A nanobody against a DUF3718 domain-containing protein from Limnobaculum

The starting design is a 117-residue nanobody (VHH) that meets its target, a DUF3718 domain-containing protein from Limnobaculum, with all three CDR loops. Nothing here is measured: the structures are computed, and each effect comes from comparing one predicted interface with another. Residues are numbered sequentially along each chain, without an antibody numbering scheme.

Target sequence: MRAMKIFLMLGALSCSAGAMATSVEQSCLDYGKKMMKNNPDMVALLKQAKIDSSSVIIERFEGKVGKQPVSTEVTAKINSAQEKLGAIFCLVNNDSPLYFHYFSVEE

Starting binder sequence: QVQLAESGGGLVQPGGSLRLSCSASGGFFSLYPMGWYRQAPGKQRELVASISNPVIGRTNYADSVKGRFTISRDNVEKRVYLEMNNLKPEDTAVYYCNARRGGDEYWGQGTQVTVSS

Backbone model:
Amino acid sequence: MRAMKIFLMLGALSCSAGAMATSVEQSCLDYGKKMMKNNPDMVALLKQAKIDSSSVIIERFEGKVGKQPVSTEVTAKINSAQEKLGAIFCLVNNDSPLYFHYFSVEE
Amino acid sequence: QVQLAESGGGLVQPGGSLRLSCSASGGFFSLYPMGWYRQAPGKQRELVASISNPVIGRTNYADSVKGRFTISRDNVEKRVYLEMNNLKPEDTAVYYCNARRGGDEYWGQGTQVTVSS
Repeated sequence: MRAMKIFLMLGALSCSAGAMATSVEQSCLDYGKKMMKNNPDMVALLKQAKIDSSSVIIERFEGKVGKQPVSTEVTAKINSAQEKLGAIFCLVNNDSPLYFHYFSVEE
Repeated sequence: QVQLAESGGGLVQPGGSLRLSCSASGGFFSLYPMGWYRQAPGKQRELVASISNPVIGRTNYADSVKGRFTISRDNVEKRVYLEMNNLKPEDTAVYYCNARRGGDEYWGQGTQVTVSS
């Protein structure tokens, strides 16, 4: 008697096909690509990067970047298909990254 | 998996100095805020000093050690230090190194500091 489980699932996937928001960790990586635009080697590294979703840590942070308040600190490990690439770090205000830093695998 | 090991404890006279060291292995050391805690016999473990990741660069101290203790980190050697000056008998405790971020938390085995004449 497993037909009821299939019946209950048919609508959920269709209804959730709407808008998908970019995760804060993906916004962090995208911000990093922008901030590093004048460093071609760093941009190339970050463009091949995939976030290890199990490594994502999002925590409260009390501070400022310039005069803007920051409420969130985000870190995540990044990989390519072939190797570990290191980690990314962001300070975020209301889902907007304001600061980006890259840690190499040696760090 | 982060592994922590403390060293540098010992017996000193009041007014003396000690430098504790904590070596870390595994994980991305630079991502972890680090701390020193202490536990005296019959008391609960208490925070002594903490240091954020190297990007933030913040330190915090318990009121009882401000001006006497200094926490620092060496991210190349993956070590955290506690420089303890003007030691007092009430500083006698087992000192523990700690790394914590998100749901992950790691402790060393501890190093004894005894301040006695």

The site consists mostly of strands and their adjoining loops. In CDR1, the binder's F28 lies against the target's K77, G86 and V105, S30 hydrogen bonds to the target's E107, and L31 rests on its T75, A87 and F103. In CDR2, V55 and I56 cover a hydrophobic patch formed by the target's F61, F89, L91, Y99, H101 and F103, while R58 reaches the backbone of its E62. In CDR3, R101 forms salt bridges with the target's E59 and E73, and the backbone of G102 also bonds to E59.

Each trial changes the binder and is compared with the current lead, the best design up to that point.

Q: Would you expect P54→V to destabilise the binder–target complex?

A: Yes, it is likely much less stable. The binder's P54 only grazes the target's F103, yet with valine the complex cannot be placed reliably. Proline restricts the backbone, so it may hold CDR2 in the shape that presents V55 and I56. The starting design stays the lead.

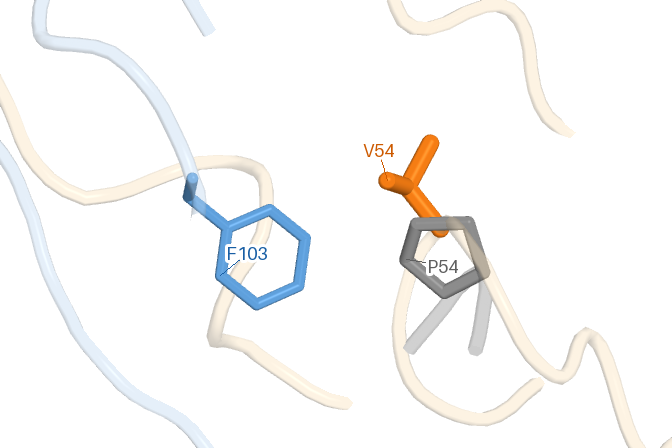
P54→V near the target's F103, with the old side chain gray, the new one orange and target residues blue. These views use one predicted model apiece and draw its polar contacts as dashes; the text follows the consensus of the predictions, so the two can differ.

Q: May I ask whether G103→S is bad news for binding?

A: No, it is predicted to be good news, and this becomes the current lead. Neither residue keeps a steady contact with the target. Elsewhere, the binder's N53 now meets the target's F89, and R101 gains hydrogen bonds to the backbone of the target's S55 and T75. Serine is less flexible than glycine and may steady CDR3.

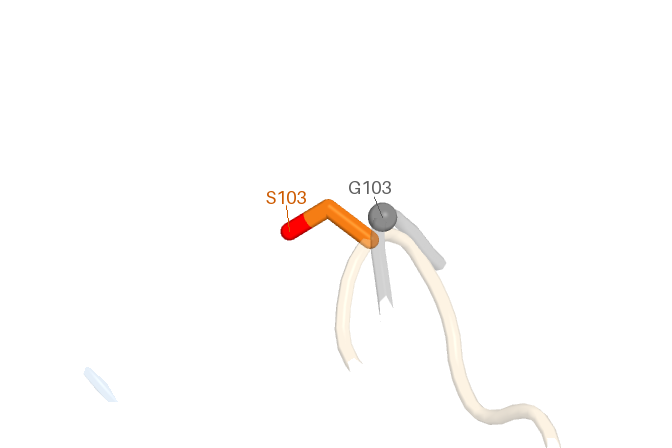
G103→S, with no target residue close enough to be drawn.

Q: Does R101→Y reduce the binder's affinity for the target?

A: Yes, predicted affinity decreases, so the change is dropped. In the current lead, arginine lies along the target's I57 and hydrogen bonds to S55 and T75. Tyrosine keeps the S55 bond and touches S55, I57, T75 and K77, but no longer bonds to T75. The binder's N53 also loses its bond to the target's E73, and CDR1 gives up some packing. A ring appears to be a poor substitute for arginine's several hydrogen bond donors.

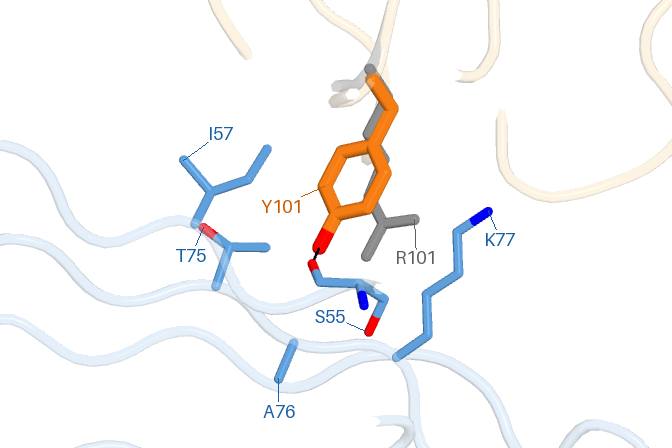
R101→Y beside the target's S55, I57, T75 and K77.

Q: Were the binder to carry R101→I, how would it fare against the current lead?

A: Likely far worse, with no dependable binding arrangement. Isoleucine might suit the target's greasy I57, but its side chain cannot make arginine's bonds to S55 and T75, which probably help anchor the loop.

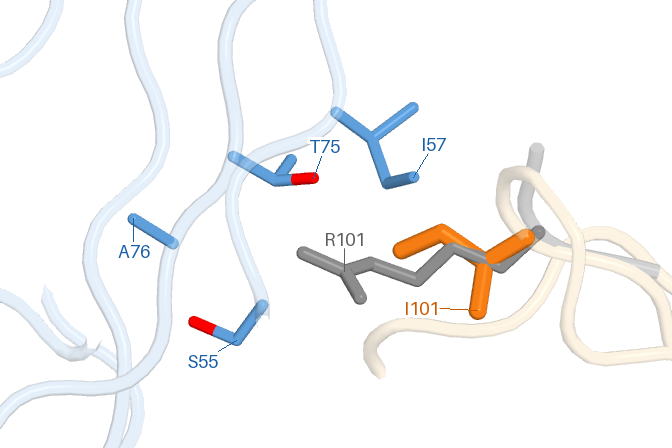
R101→I beside the target's S55, I57 and T75.

Q: In which direction would you predict F29→D to shift affinity?

A: Downward; affinity likely drops sharply, and the binder's position becomes uncertain. The binder's F29 bonds to the target's E107 backbone to backbone, which aspartate could do in principle. The cause may instead be the loss of a ring that supports CDR1, or a negative charge brought near the target's E106 and E107.

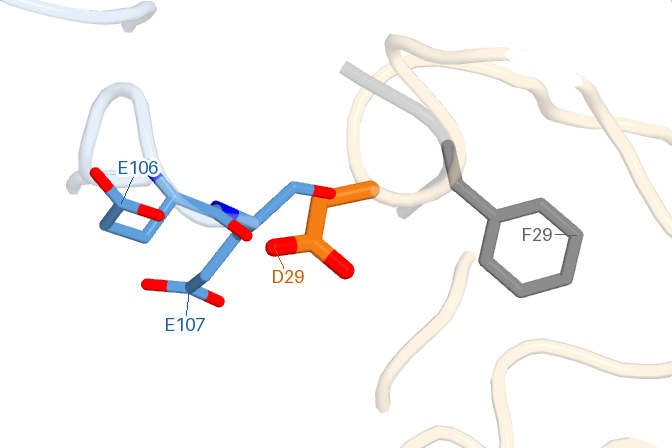
F29→D near the target's E106 and E107.

Q: Would you expect G102→I to destabilise the complex?

A: Yes, it is likely destabilised severely, and no reliable arrangement emerges. The binder's G102 just brushes the target's I57. That slight contact need not mean spare room: a branched side chain may crowd the target strand or distort CDR3.

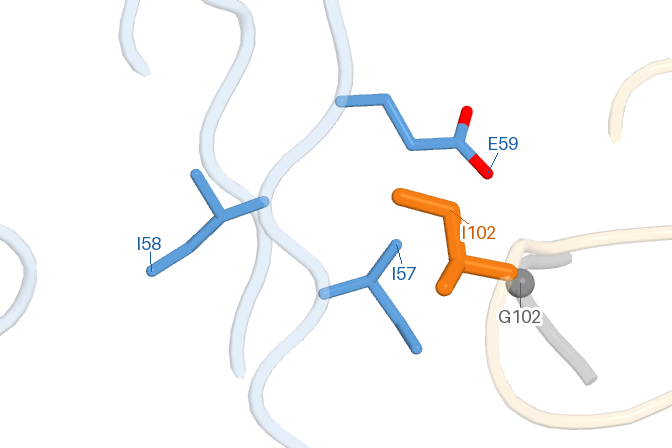
G102→I beside the target's I57, I58 and E59.

Q: If you don't mind my asking, is G102→L bad news for binding?

A: Yes, the prediction is very bad news. Leucine branches farther from the backbone than isoleucine, yet it also leaves the binder without a clear placement. Moving the branch evidently does not make a bulky group acceptable beside the target's I57.

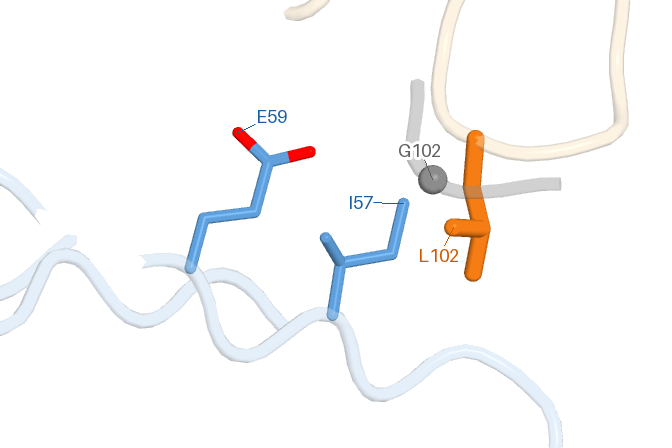
G102→L beside the target's I57 and E59.

Q: Does N53→W reduce affinity for the target?

A: Yes, computed affinity falls, and the lead keeps N53. Asparagine hydrogen bonds to the target's E73 and touches F89. Tryptophan does both and adds packing on T75, so the contacts alone do not explain the loss.

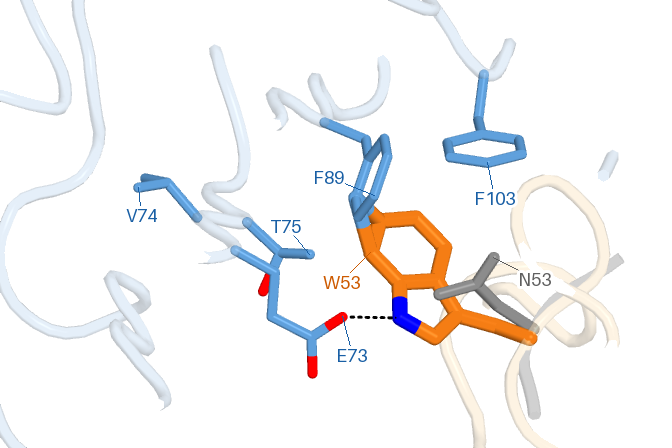
N53→W among the target's E73, T75, F89 and F103.

Q: Were the binder to carry S30→K, how would it compare with the current lead?

A: Likely on par, so S30 stays. Both residues lie against the target's F103 and E107 and share a backbone bond with E107. Lysine trades serine's additional hydrogen bond to the E107 backbone for a salt bridge with that residue, and the exchange seems about even.

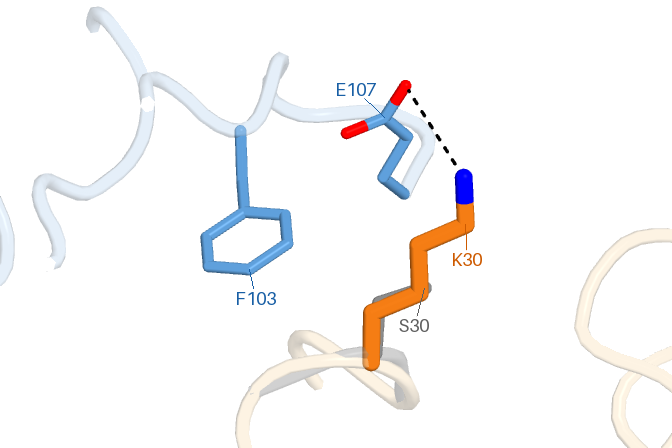
S30→K beside the target's F103 and E107.

Q: Which way would you predict G102→V to move affinity?

A: Downward, and likely a long way. Valine is smaller than leucine or isoleucine, but again no convincing complex forms in the model. The binder may need glycine's small size, or its backbone freedom, to pass the target's I57 and E59.

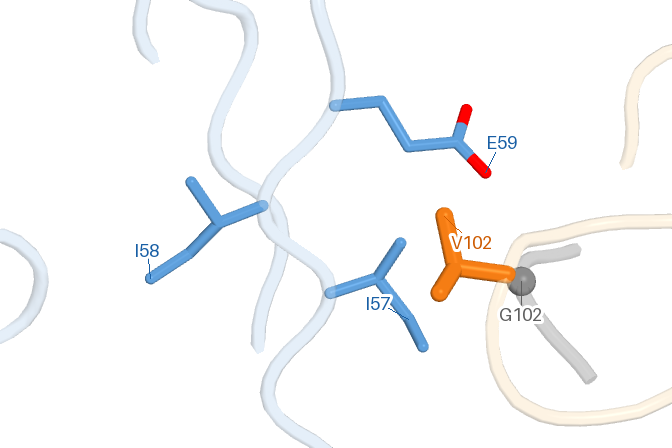
G102→V beside the target's I57, I58 and E59.

Q: Would you expect R101→A to destabilise the complex?

A: Yes, stability likely suffers greatly, and the binder has no well-defined position. Alanine removes the reach and the donors that engage the target's S55, I57 and T75. Since it is too small to crowd anything, this suggests that arginine actively contributes.

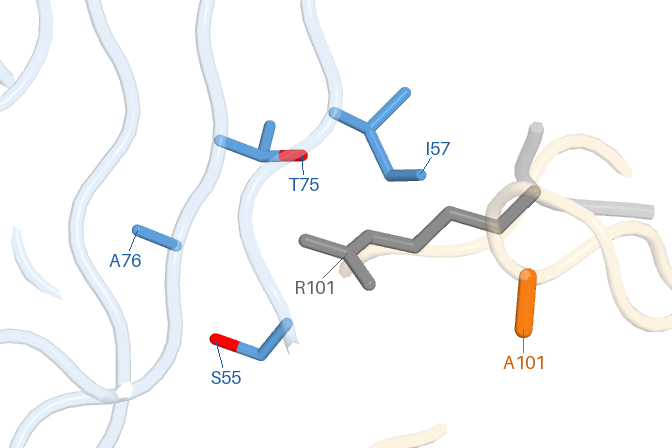
R101→A beside the target's S55, I57 and T75.

Q: Might I ask whether N53→R is bad news for binding?

A: No, it is good news in the model, and it joins S103 in the current lead. Where asparagine makes a hydrogen bond to the target's E73, arginine forms salt bridges with both E59 and E73 while still touching F89. A long, positive side chain plausibly suits this pair of acids. The binder's R101 also gains packing on the target's T75.

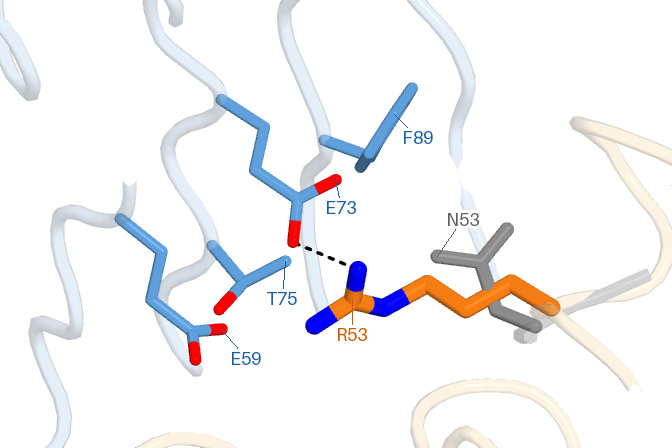
N53→R among the target's E59, E73, T75 and F89.

Q: With R53 in place, does R101→Y reduce affinity?

A: Yes, predicted affinity decreases steeply. Tyrosine keeps the bond to the target's S55 and touches I57 and K77, but loses arginine's packing and hydrogen bond at T75. The backbone bond from the binder's G102 to the target's E59 goes too, suggesting that the disturbance spreads along CDR3.

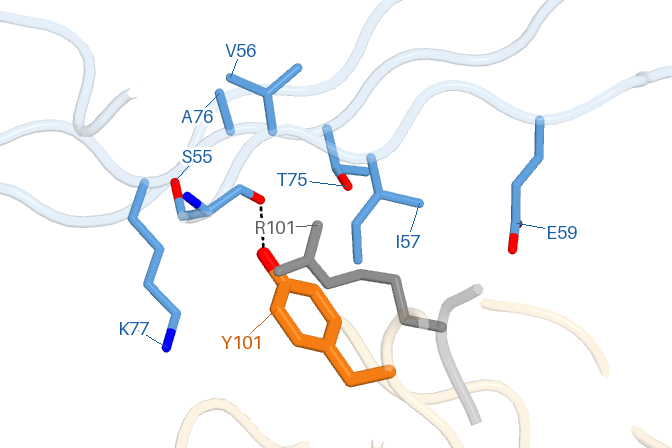
R101→Y near the target's S55, I57, E59, T75 and K77.

Q: Were the binder to carry R53→H, how would it fare against the current lead?

A: Likely far worse, so R53 remains. Histidine still touches the target's F89, but both salt bridges vanish, as does the bond between the binder's G102 and the target's E59. Shorter and mostly uncharged, histidine engages neither acid in this design, which may account for the drop.

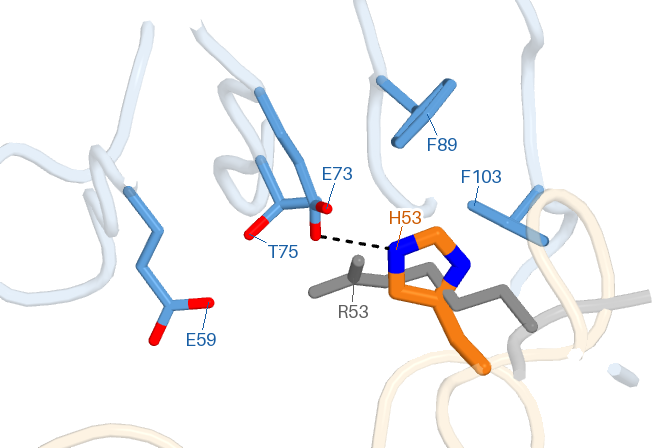
R53→H among the target's E59, E73, F89 and F103.

Q: In which direction would you predict G27→N + P33→S to shift affinity?

A: Upward; affinity likely rises, and both changes enter the current lead. The binder's G27 has no steady contact, whereas N27 rests on the target's V105. Neighbouring F28 gains a backbone bond with V105 and packing on the target's A87. Position 33 makes no steady contact as proline or serine. CDR1 seems to sit more snugly, although the binder's R101 now lies near the like charge of the target's K77. Because the changes come together, neither can take the credit alone.

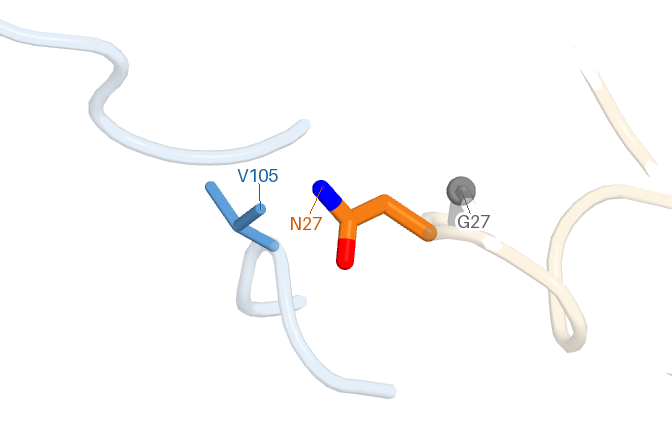
G27→N beside the target's V105.

Q: With N27 and S33 present, would you expect R53→H to destabilise the complex?

A: No, stability likely stays about the same, and the lead keeps R53. The salt bridges again disappear and the binder's R58 loses its contacts, but this time histidine hydrogen bonds to the target's E73 as well as touching F89. That bond, or the altered CDR1, may compensate. The same change can thus fare quite differently as the design around it evolves.

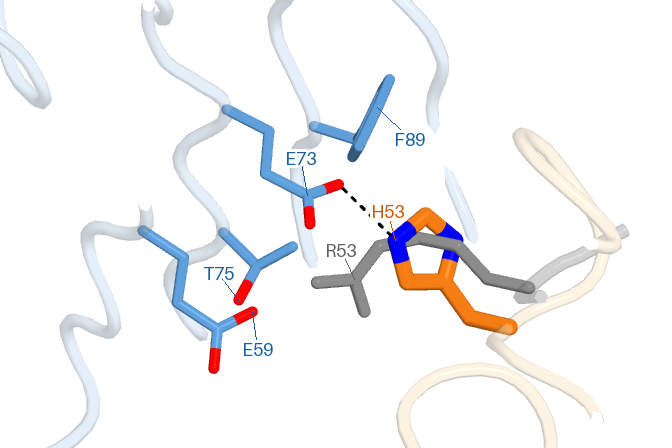
R53→H among the target's E59, E73, T75 and F89.

Q: May I ask whether R101→Y is bad news for binding in this lead?

A: Yes, it is predicted to be very bad news. Tyrosine removes the like charge near the target's K77, keeps the S55 bond and touches I57 and T75. However, the hydrogen bonds to T75 are lost, along with the bond from the binder's G102 to the target's E59. These seem to outweigh any relief from repulsion.

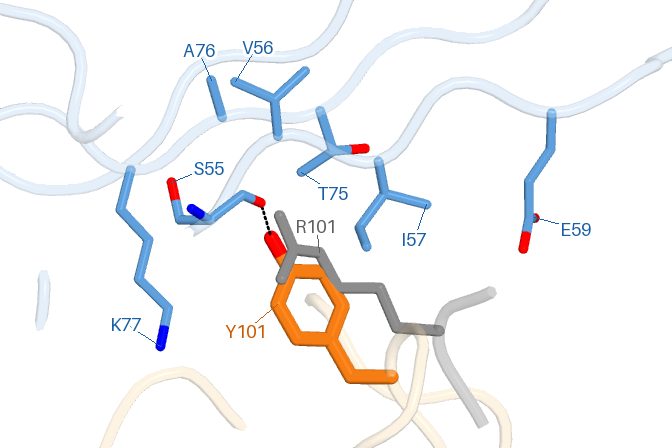
R101→Y near the target's S55, I57, E59, T75 and K77.

The best design overall carries G27→N + P33→S + N53→R + G103→S. It is predicted to bind far better than the starting design, with a confidently modelled interface.

Final binder sequence: QVQLAESGGGLVQPGGSLRLSCSASGNFFSLYSMGWYRQAPGKQRELVASISRPVIGRTNYADSVKGRFTISRDNVEKRVYLEMNNLKPEDTAVYYCNARRGSDEYWGQGTQVTVSS

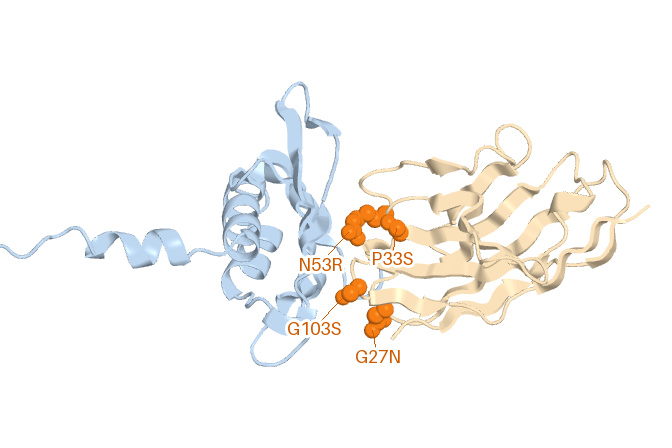
The whole final complex, with the target pale blue, the binder pale orange and the side chains that differ from the start as orange spheres.

For this target, the predictions favor a binder with arginine at 101, bonding to the target's S55 and T75, and glycine at 102, whose backbone meets E59. At binder position 53 they favor arginine, which spans the target's E59 and E73, though histidine does about as well once N27 and S33 are present. They also favor P54, F29 and S103, which probably shape the loops, and N27 together with S33. Position 30 accepts serine or lysine beside the target's E107. The binder's F28, L31, V55 and I56 supply hydrophobic packing around the target's A87, F89 and F103, but alternatives to them are untested.

The predictions argue against tyrosine, isoleucine or alanine at binder position 101, branched hydrophobic side chains at 102, tryptophan at 53, valine at 54 and aspartate at 29. A residue that hardly touches the target is not necessarily free to change.